Q: How does a small protein hold a surface that is greasy in one place and charged in the next? The head-tail adaptor protein from an Alphaproteobacteria bacterium poses that problem. Its site offers oily side chains such as Phe4, Leu11, Leu15, Ile42, Leu44 and Ile89, but Lys14, Lys36, Glu40, Arg86 and Arg87 lie among them, and some strand and loop backbone is open to hydrogen bonding. A binder has to cover the grease without burying a charge unpaired.

The target sequence is: MTAFSRSVDSLFAKLGVAATFQPRIGMNRAVTLIPKRPDEIIGLRQSDISSEVTLFDLRINEVADPKADDVVIYQGEEYRIIGEPRRDIHRLIWTVEAVKR

The starting binder, a 93-residue minibinder, is: HSFNYESTAPIEVEIDGEPVFVRAYVNRKGDGYEAVGLSVYHDGKVVPLSEYAEKIREALKRMIEEGELDEEKTKVARAMISFIERFIERLRQ

Modelled complex:
Amino acid sequence: MTAFSRSVDSLFAKLGVAATFQPRIGMNRAVTLIPKRPDEIIGLRQSDISSEVTLFDLRINEVADPKADDVVIYQGEEYRIIGEPRRDIHRLIWTVEAVKR
Amino acid sequence: HSFNYESTAPIEVEIDGEPVFVRAYVNRKGDGYEAVGLSVYHDGKVVPLSEYAEKIREALKRMIEEGELDEEKTKVARAMISFIERFIERLRQ
């Protein structure tokens, strides 16, 4: 693994929120995630990203292979993953785009 | 529509006695990275970079100078510093 594992642990310990990951196939499981909106990422163009999308950071050690149409249940709301989940370059975090149902 | 950039794991810095986490969105460039976006996390939420930019830059530079970061974190930190310097320059225009 990389030297970033402790930094990721600290990030999720301080900013993580309890949620449920509901894969399309398989058992639901509890996860700790970090929600954010695309416009909170400074430098990226906002004209190509819908304001209705929520981004979730998930821990790879909690969700190995998230896919489109999997569901995140966060704060009592269902969010459906769209598009292709993206791993960070250190393979510790998944970032997924999701829309509330 | 799709979020296509690679991201880094965060670097934790201390700003005014509080932990602040910085995460970069990058392209690979040579043996390092070029940051094209940043997210800044403080007090359990994402916060505006403009409020923290100069303090993050100074903290990252000090951490590199004092040897607090390993080689991989240093590559990420340098990319963050370069991005922040460009960001600050644009704000002055």

A: Every structure and every verdict here is computed, a model's opinion of the interface and not a laboratory measurement. In the modelled start, the binder's first strand runs beside target Ile89, with a backbone pairing from Ser7. Binder Phe21 covers target Ser10, Leu11 and Lys14, while binder Phe83 and Phe87 on the second helix cover Gly43 and Ile42. Binder Arg23 pairs with target Asp57. This start is the first reference.

Q: Round one is Y5F. Binder Tyr5, in the loop before the first strand, packs against target Leu44. Does its hydroxyl matter?

A: Computed binding stays about level, so the reference keeps Tyr5. Phe5 still packs on Leu44 and adds Ile49. The ring probably does most of the work here, since the hydroxyl makes no target contact in the reference.

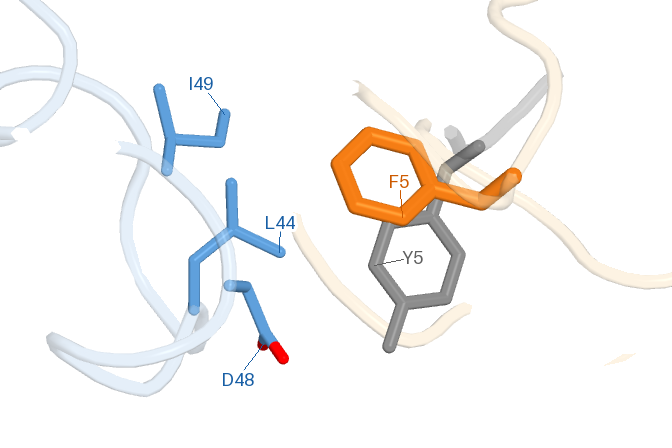
Y5F near target Leu44, Asp48 and Ile49, with the old side chain in gray, the new one in orange and the target's residues in blue. The close-ups each come from a single predicted structure, whose polar contacts are dashed; the description keeps to bonds found in a majority of the models.

Q: Next comes K45D/F87Y. Binder Lys45, in a loop, only grazes target Leu15; binder Phe87, on the second helix, packs on target Ile42.

A: The pair is predicted to leave binding roughly where it was, and neither change is kept. Asp45 grazes Leu15 just as lysine did, and Tyr87 touches Ile42 more lightly than Phe87. The lost packing may be too small to register.

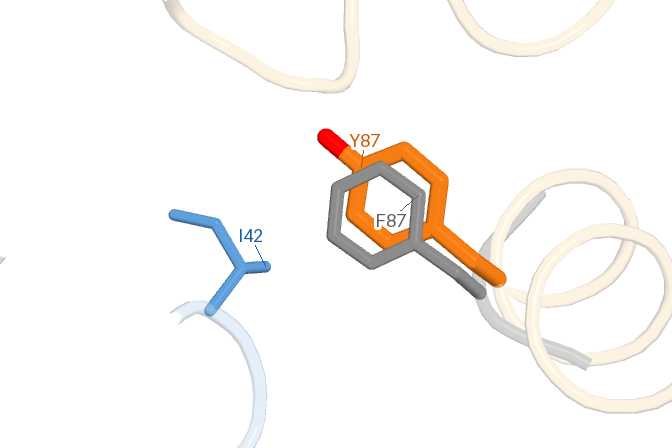
F87Y beside target Ile42.

Q: Then S7F/V46E. Binder Ser7 pairs backbone to backbone with target Ile89 from the first strand, and binder Val46, in a loop, packs on target Glu40.

A: This double change is predicted to diminish binding, and the reference stands. The model finds no placement of the complex it trusts, so new contacts can't be read. One possible reason is that Glu46 would bring a second negative charge towards Glu40, but the rounds don't separate it from the bulky Phe7.

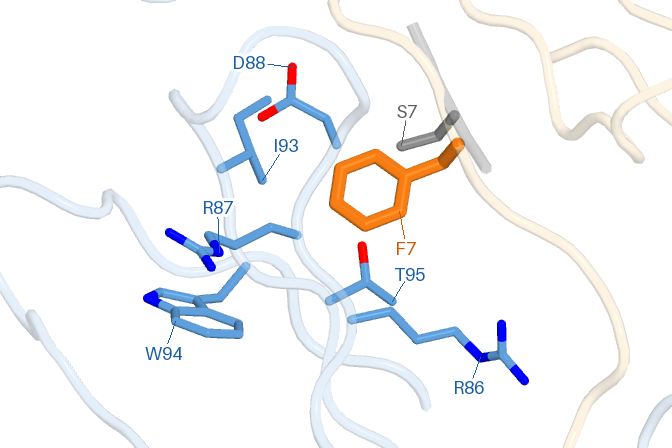
S7F with target Arg86, Arg87, Asp88, Ile93, Trp94 and Thr95.

Q: What about K45N alone, at the loop position that only brushes target Leu15?

A: No real shift in predicted affinity, and Lys45 stays. Asn45 brushes Leu15 in the same way. A side chain with so little contact probably has little to lose.

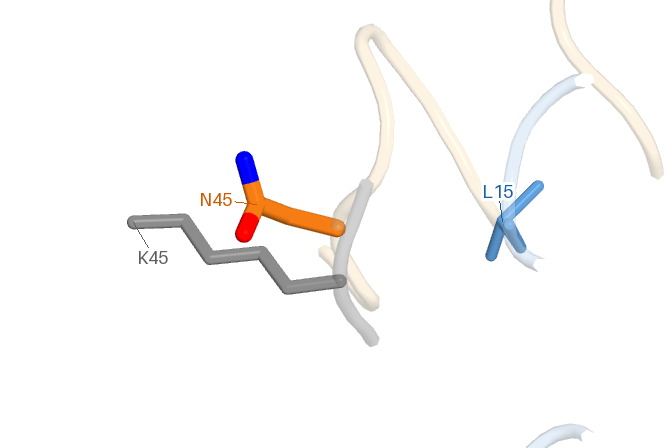
K45N near target Leu15.

Q: Y33W enlarges an aromatic residue on the third strand. Binder Tyr33 packs on target Ile89.

A: The model rates the two about equally likely to bind, so Tyr33 remains. Trp33 packs on Ile89 too, which suggests that either flat ring can cover that isoleucine.

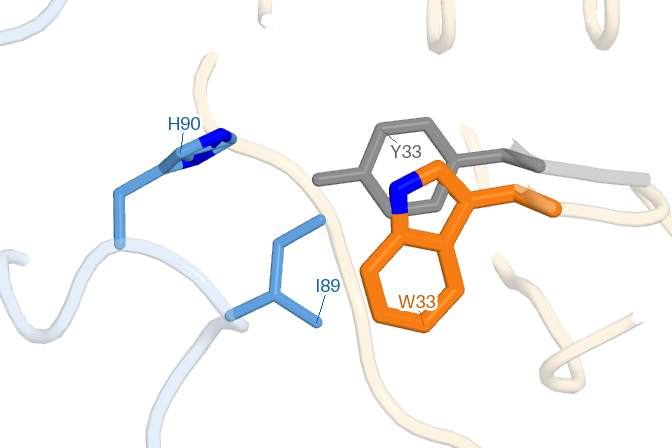
Y33W by target Ile89 and His90.

Q: K73E reverses a charge on the second helix. Binder Lys73 packs on target Ala3 and Phe4 and hydrogen-bonds to Ser7.

A: Computed binding hardly moves, and the reference keeps Lys73. Glu73 still packs on Ala3 and Phe4, and its side chain now hydrogen-bonds to their backbone in place of the Ser7 bond. One set of polar contacts seems to stand in for the other.

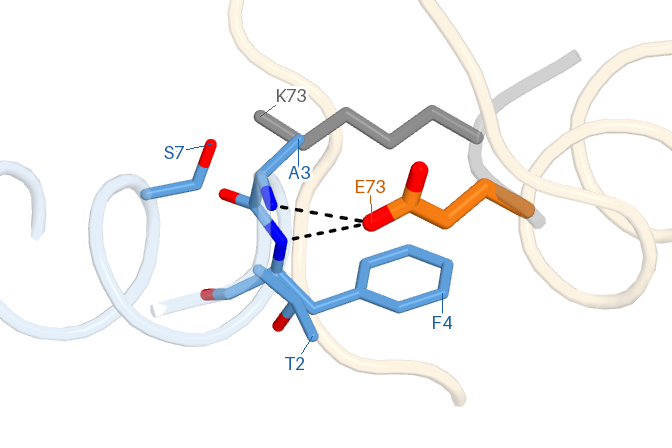
K73E with target Thr2, Ala3, Phe4 and Ser7.

Q: I11V/G44P is a quiet-looking pair. Binder Ile11, on the first strand, barely reaches target Phe4, and binder Gly44, in a loop, lightly touches target Lys14 and Leu15.

A: Together they are predicted to boost binding, and both carry forward. Val11 and Pro44 themselves still touch little. Elsewhere, binder Thr8 now packs on target His90, Asp43 packs on Lys14, and Glu72 hydrogen-bonds to His90. Proline may stiffen the loop beside Asp43, though the pair's effects can't be divided.

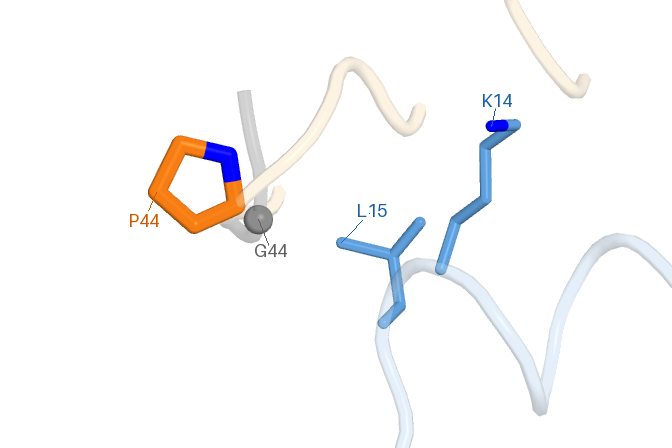
G44P near target Lys14 and Leu15.

Q: With Val11 and Pro44 in the reference, the next round is V11K/D70Y. Binder Val11 lightly touches target Phe4; binder Asp70, in a loop, lightly touches target Ala3.

A: Computed binding goes down sharply, and the reference is unchanged. The complex has no reliable modelled arrangement, so its contacts say nothing. A charged Lys11 would suit oily Phe4 poorly, but Tyr70 could equally be at fault.

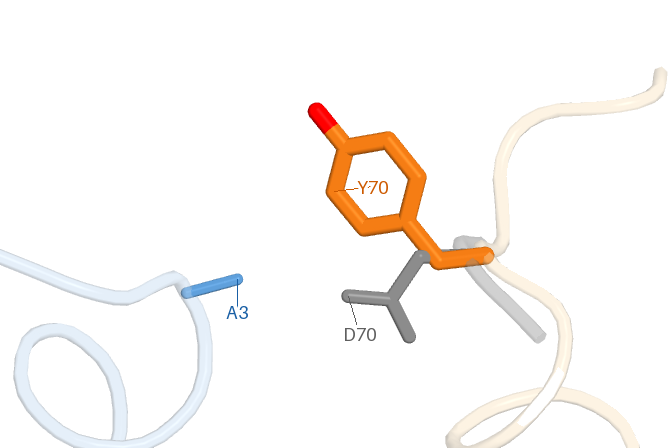
D70Y beside target Ala3.

Q: P10L/G37V touches two strands. Binder Pro10 packs on target Ser7, Val8 and Leu11, and binder Gly37 sits lightly against target Ile42 and Gly43.

A: The double change is much less likely to bind, by the model, so both old residues stay. Again the pose is too uncertain to read. Val37 adds bulk where glycine had none, which may crowd the strand, but the share due to Leu10 is unknown.

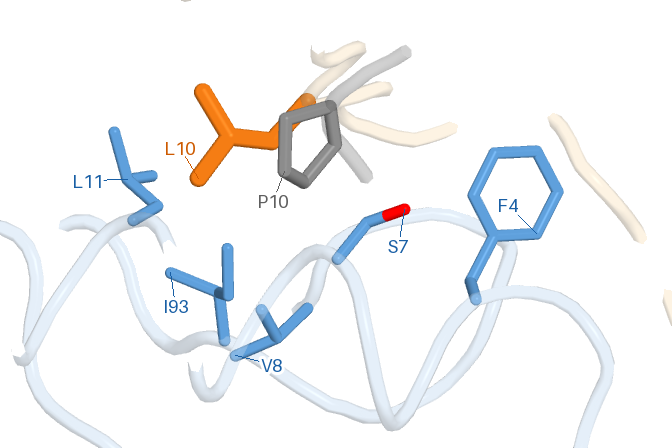
P10L laid onto the earlier design's pose, with target Phe4, Ser7, Val8, Leu11 and Ile93.

Q: S7A/S39Q trims one serine and lengthens another. Binder Ser7 pairs through its backbone with target Ile89; binder Ser39, on the third strand, grazes target Lys36, Glu40 and Ile41.

A: The pair is expected to reduce affinity, and neither change is adopted. Ala7 keeps the backbone pairing and packs on Asp88, while Gln39 packs on Glu40. Contacts elsewhere slip: Thr8 leaves His90, Phe21 leaves Leu15 and Asp43 leaves Lys14. Those losses may matter, but they don't show which change is responsible.

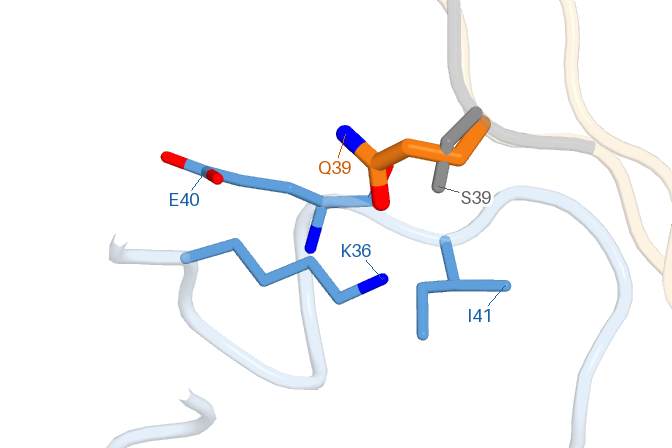
S39Q with target Lys36, Glu40 and Ile41.

Q: F21A cuts back a large side chain on the second strand. In the reference, binder Phe21 packs on target Ser10, Leu11, Lys14 and Leu15.

A: A large predicted loss of binding follows, and Phe21 stays. No dependable pose emerges. Alanine is probably too small to fill the space over Leu11.

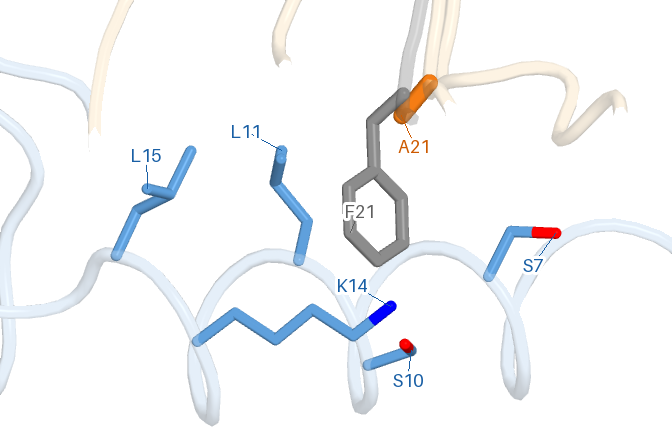
F21A with target Ser7, Ser10, Leu11, Lys14 and Leu15.

Q: K73E returns, now on the reference with Val11 and Pro44. Binder Lys73 packs on target Ala3 and Phe4, and hydrogen-bonds to Ser7 and to the backbone of Ala3.

A: This time it is predicted to enhance affinity, and Glu73 joins the reference. It hydrogen-bonds to Thr2 and to the backbone of Ala3 and Phe4, and keeps its packing on both. Nearby, binder Glu12 gains contacts with Ser7, while Thr8 and Ala9 lose contacts with His90. The contacts don't explain why the same swap is neutral on the earlier reference.

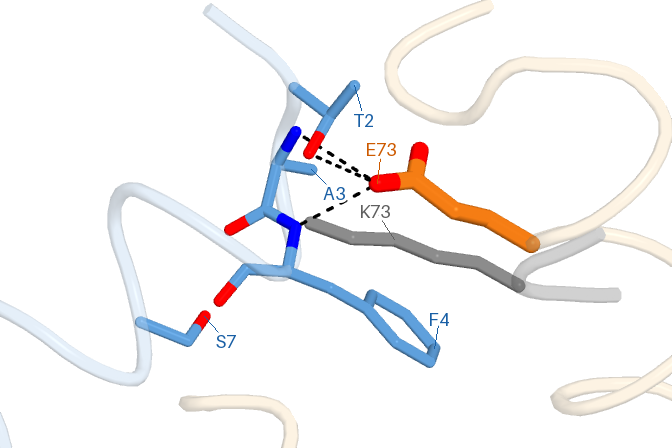
K73E with target Thr2, Ala3, Phe4 and Ser7, on the later reference.

Q: Y5K/L69Y changes two loops. Binder Tyr5 packs on target Leu44, and binder Leu69 lightly touches target Ala3 and Phe4.

A: Predicted binding is about even with the reference, which keeps both old residues. Neither Lys5 nor Tyr69 holds a steady target contact. Binder Phe3 gains a backbone hydrogen bond to Glu97 and packs on it, which may offset the loss.

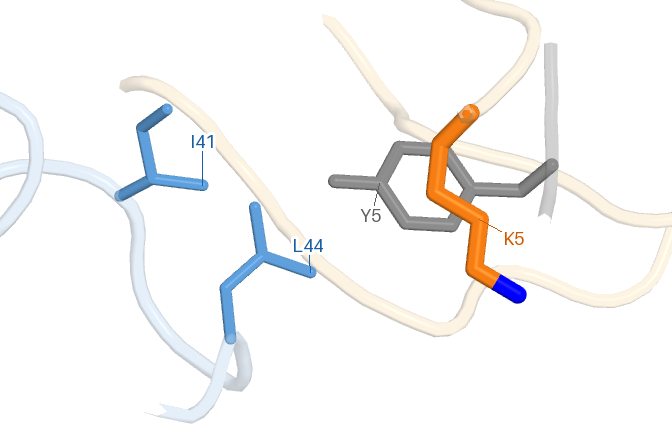
Y5K near target Ile41 and Leu44.

Q: E6D/F21Y/S39Q/D43K is a broader set. Binder Glu6 packs on target Ile89, Phe21 on Ser10, Leu11 and Leu15, and Asp43 on Leu15; Ser39 grazes Glu40 and Ile41.

A: As a group, these are predicted to weaken binding, and none is kept. Asp6 forms a salt bridge with Arg86, and Tyr21 keeps Phe21's packing while adding a hydrogen bond to Ser10. Gln39 and Lys43 make only light contact. Glu12 loses its salt bridge with Lys14; the new positive charge of Lys43 may disturb that area, but four changes at once leave the cause open.

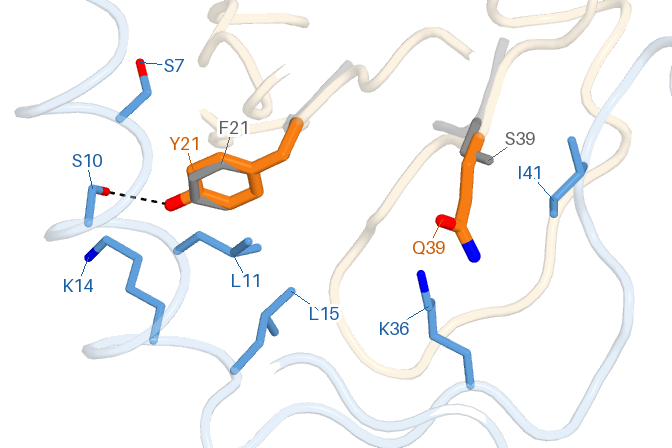
F21Y and S39Q with target Ser7, Ser10, Leu11, Lys14, Leu15, Lys36 and Ile41.

Q: F21M tests a flexible oily chain by itself, where binder Phe21 packs on target Ser10, Leu11 and Leu15.

A: The design becomes far less likely to bind, by the model, and Phe21 remains. Met21 packs only on Leu11. Its slender chain probably covers less of the patch, and Glu12 also loses its contacts with Ser7 and Ser10.

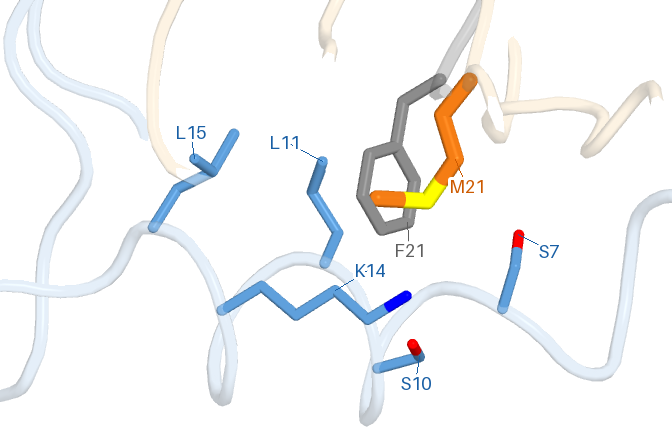
F21M with target Ser7, Ser10, Leu11, Lys14 and Leu15.

Q: V20I/F21I/S39Q/E66S comes next. Binder Val20, on the second strand, and Glu66, on the first helix, have no steady target contact. Phe21 packs on target Ser10, Leu11 and Leu15, and Ser39 grazes Glu40 and Ile41.

A: The set is predicted to boost binding, and all four changes enter the reference. Ile21 keeps Ser10 and Leu11 but gives up Leu15. Gln39 hydrogen-bonds to Glu40 and packs on it and Ile41, as a longer polar side chain can. Binder Phe3 now packs on Pro38, Gln46 and Val53, though Glu6, Ser7 and Thr8 lose contacts with Ile89. Credit belongs to the set.

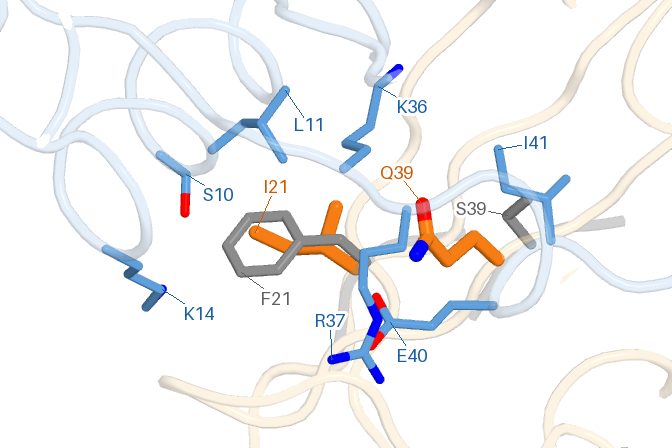
F21I and S39Q with target Ser10, Leu11, Lys14, Lys36, Arg37, Glu40 and Ile41.

Q: Y5F/I21F puts phenylalanine at both positions. Binder Tyr5 now packs on target Leu44 and Arg86, with a backbone hydrogen bond to Arg86; Ile21 packs on Ser10 and Leu11.

A: Computed binding goes down, and the reference holds. Phe21 regains Leu15 and the first strand recovers its contacts with Ile89, but Phe5 loses Arg86 and Phe3 loses Pro38, Gln46 and Val53. The reduced Phe3 packing may outweigh the gains. Which change costs more is unresolved.

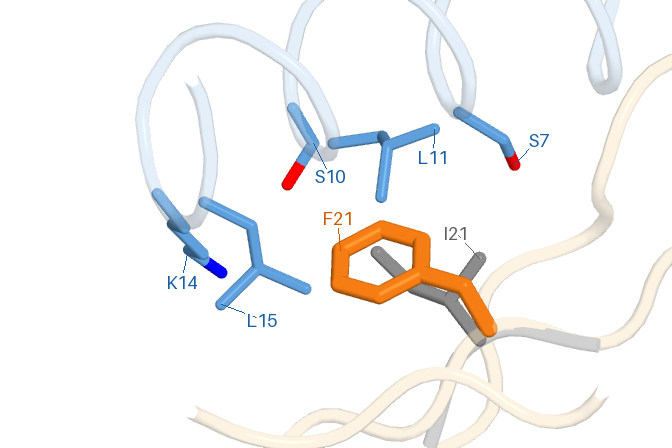
I21F with target Ser7, Ser10, Leu11, Lys14 and Leu15.

Q: Y5L/Y41Q/L69R/F87I alters four contact residues. Binder Tyr5 touches target Leu44 and Arg86, Tyr41 packs on Leu11 and Leu15, Leu69 on Phe4, and Phe87 on Ile42.

A: A steep drop in predicted affinity, so all four originals stay. The modelled pose is not trustworthy. Three aromatic rings disappear together and Arg69 puts a charge by Phe4, so less oily cover is a fair guess, with no single change to blame.

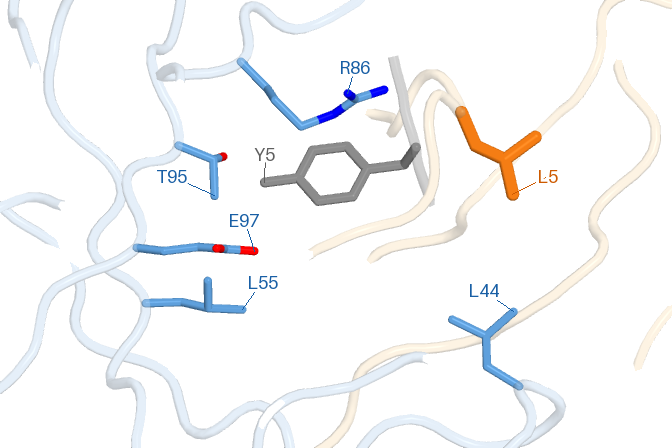
Y5L with target Leu44, Leu55, Arg86, Thr95 and Glu97.

Q: F3L/S7D/G37A/E73D shortens or swaps four more. Binder Phe3 packs widely, from target Pro38 and Leu44 to Val53 and Glu97. Ser7 grazes Arg87 and Ile89, Gly37 grazes residues 41 to 44, and Glu73 hydrogen-bonds to Thr2, His90 and the backbone of Ala3 and Phe4.

A: The group is predicted to diminish binding greatly, and the reference is kept. Leu3 has no steady target contact, Asp7 and Ala37 pack on Ile89 and Gly43, and the shorter Asp73 loses the bond to Ala3. Losing Phe3's broad packing is a likely contributor, but the group can't be split.

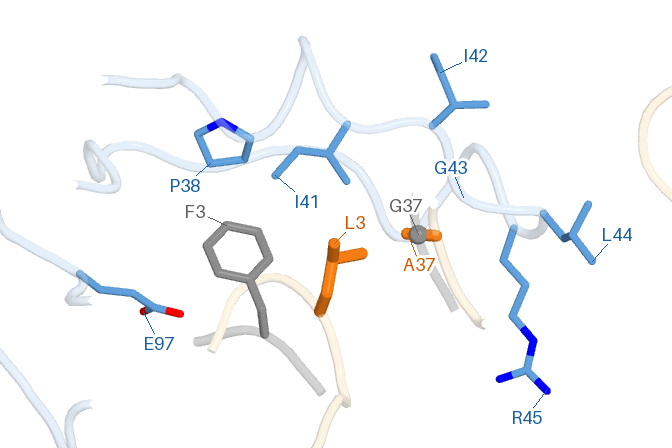
F3L and G37A with target Pro38, Ile41, Ile42, Gly43, Leu44, Arg45 and Glu97.

Q: Which design stands at the end, and how does it compare with the start?

A: The reference from the V20I/F21I/S39Q/E66S round is the overall best. It also carries I11V, G44P and K73E, and its predicted binding is far better than the start's.

The final binder is: HSFNYESTAPVEVEIDGEPIIVRAYVNRKGDGYEAVGLQVYHDPKVVPLSEYAEKIREALKRMIESGELDEEETKVARAMISFIERFIERLRQ

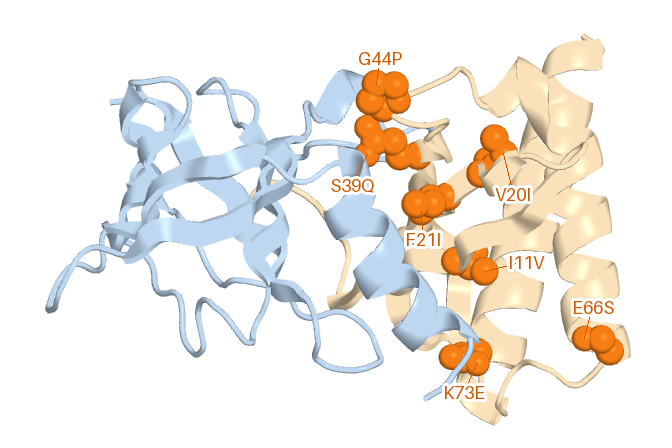
The whole final complex, with the target in pale blue, the binder in pale orange and the side chains that differ from the start as orange spheres.

Q: So what does this target want from a binder?

A: The predictions favor a well-fitted oily residue at binder position 21, over target Ser10 and Leu11. Alanine and methionine each fail there alone; isoleucine does well, though only as part of a set. At position 3 they favor phenylalanine, packed between target Pro38, Leu44 and Val53, with the doubt that leucine is tried only in company. Position 5 is more forgiving: phenylalanine alone is neutral, and so is lysine alongside L69Y.

At position 73, glutamate suits the polar edge around target Thr2 and the Ala3 and Phe4 backbone, with a benefit that depends on the rest of the design. Glutamine at position 39 can bond to target Glu40, but it appears in both favored and disfavored sets, so it is an option rather than a rule. Position 33 accepts tyrosine or tryptophan over Ile89, and position 45 tolerates several polar residues.

The predictions also favor caution where the chains run close. Keeping Ser7, Pro10 and Gly37 is the safer course, as every set that replaces one of them loses predicted binding, though none is tested alone. The same doubt covers lysine at position 11, near Phe4, and glutamate at position 46, near Glu40. In short, cover the oily patches with side chains that fit, pair charges with their opposites, and leave the close backbone contacts uncrowded.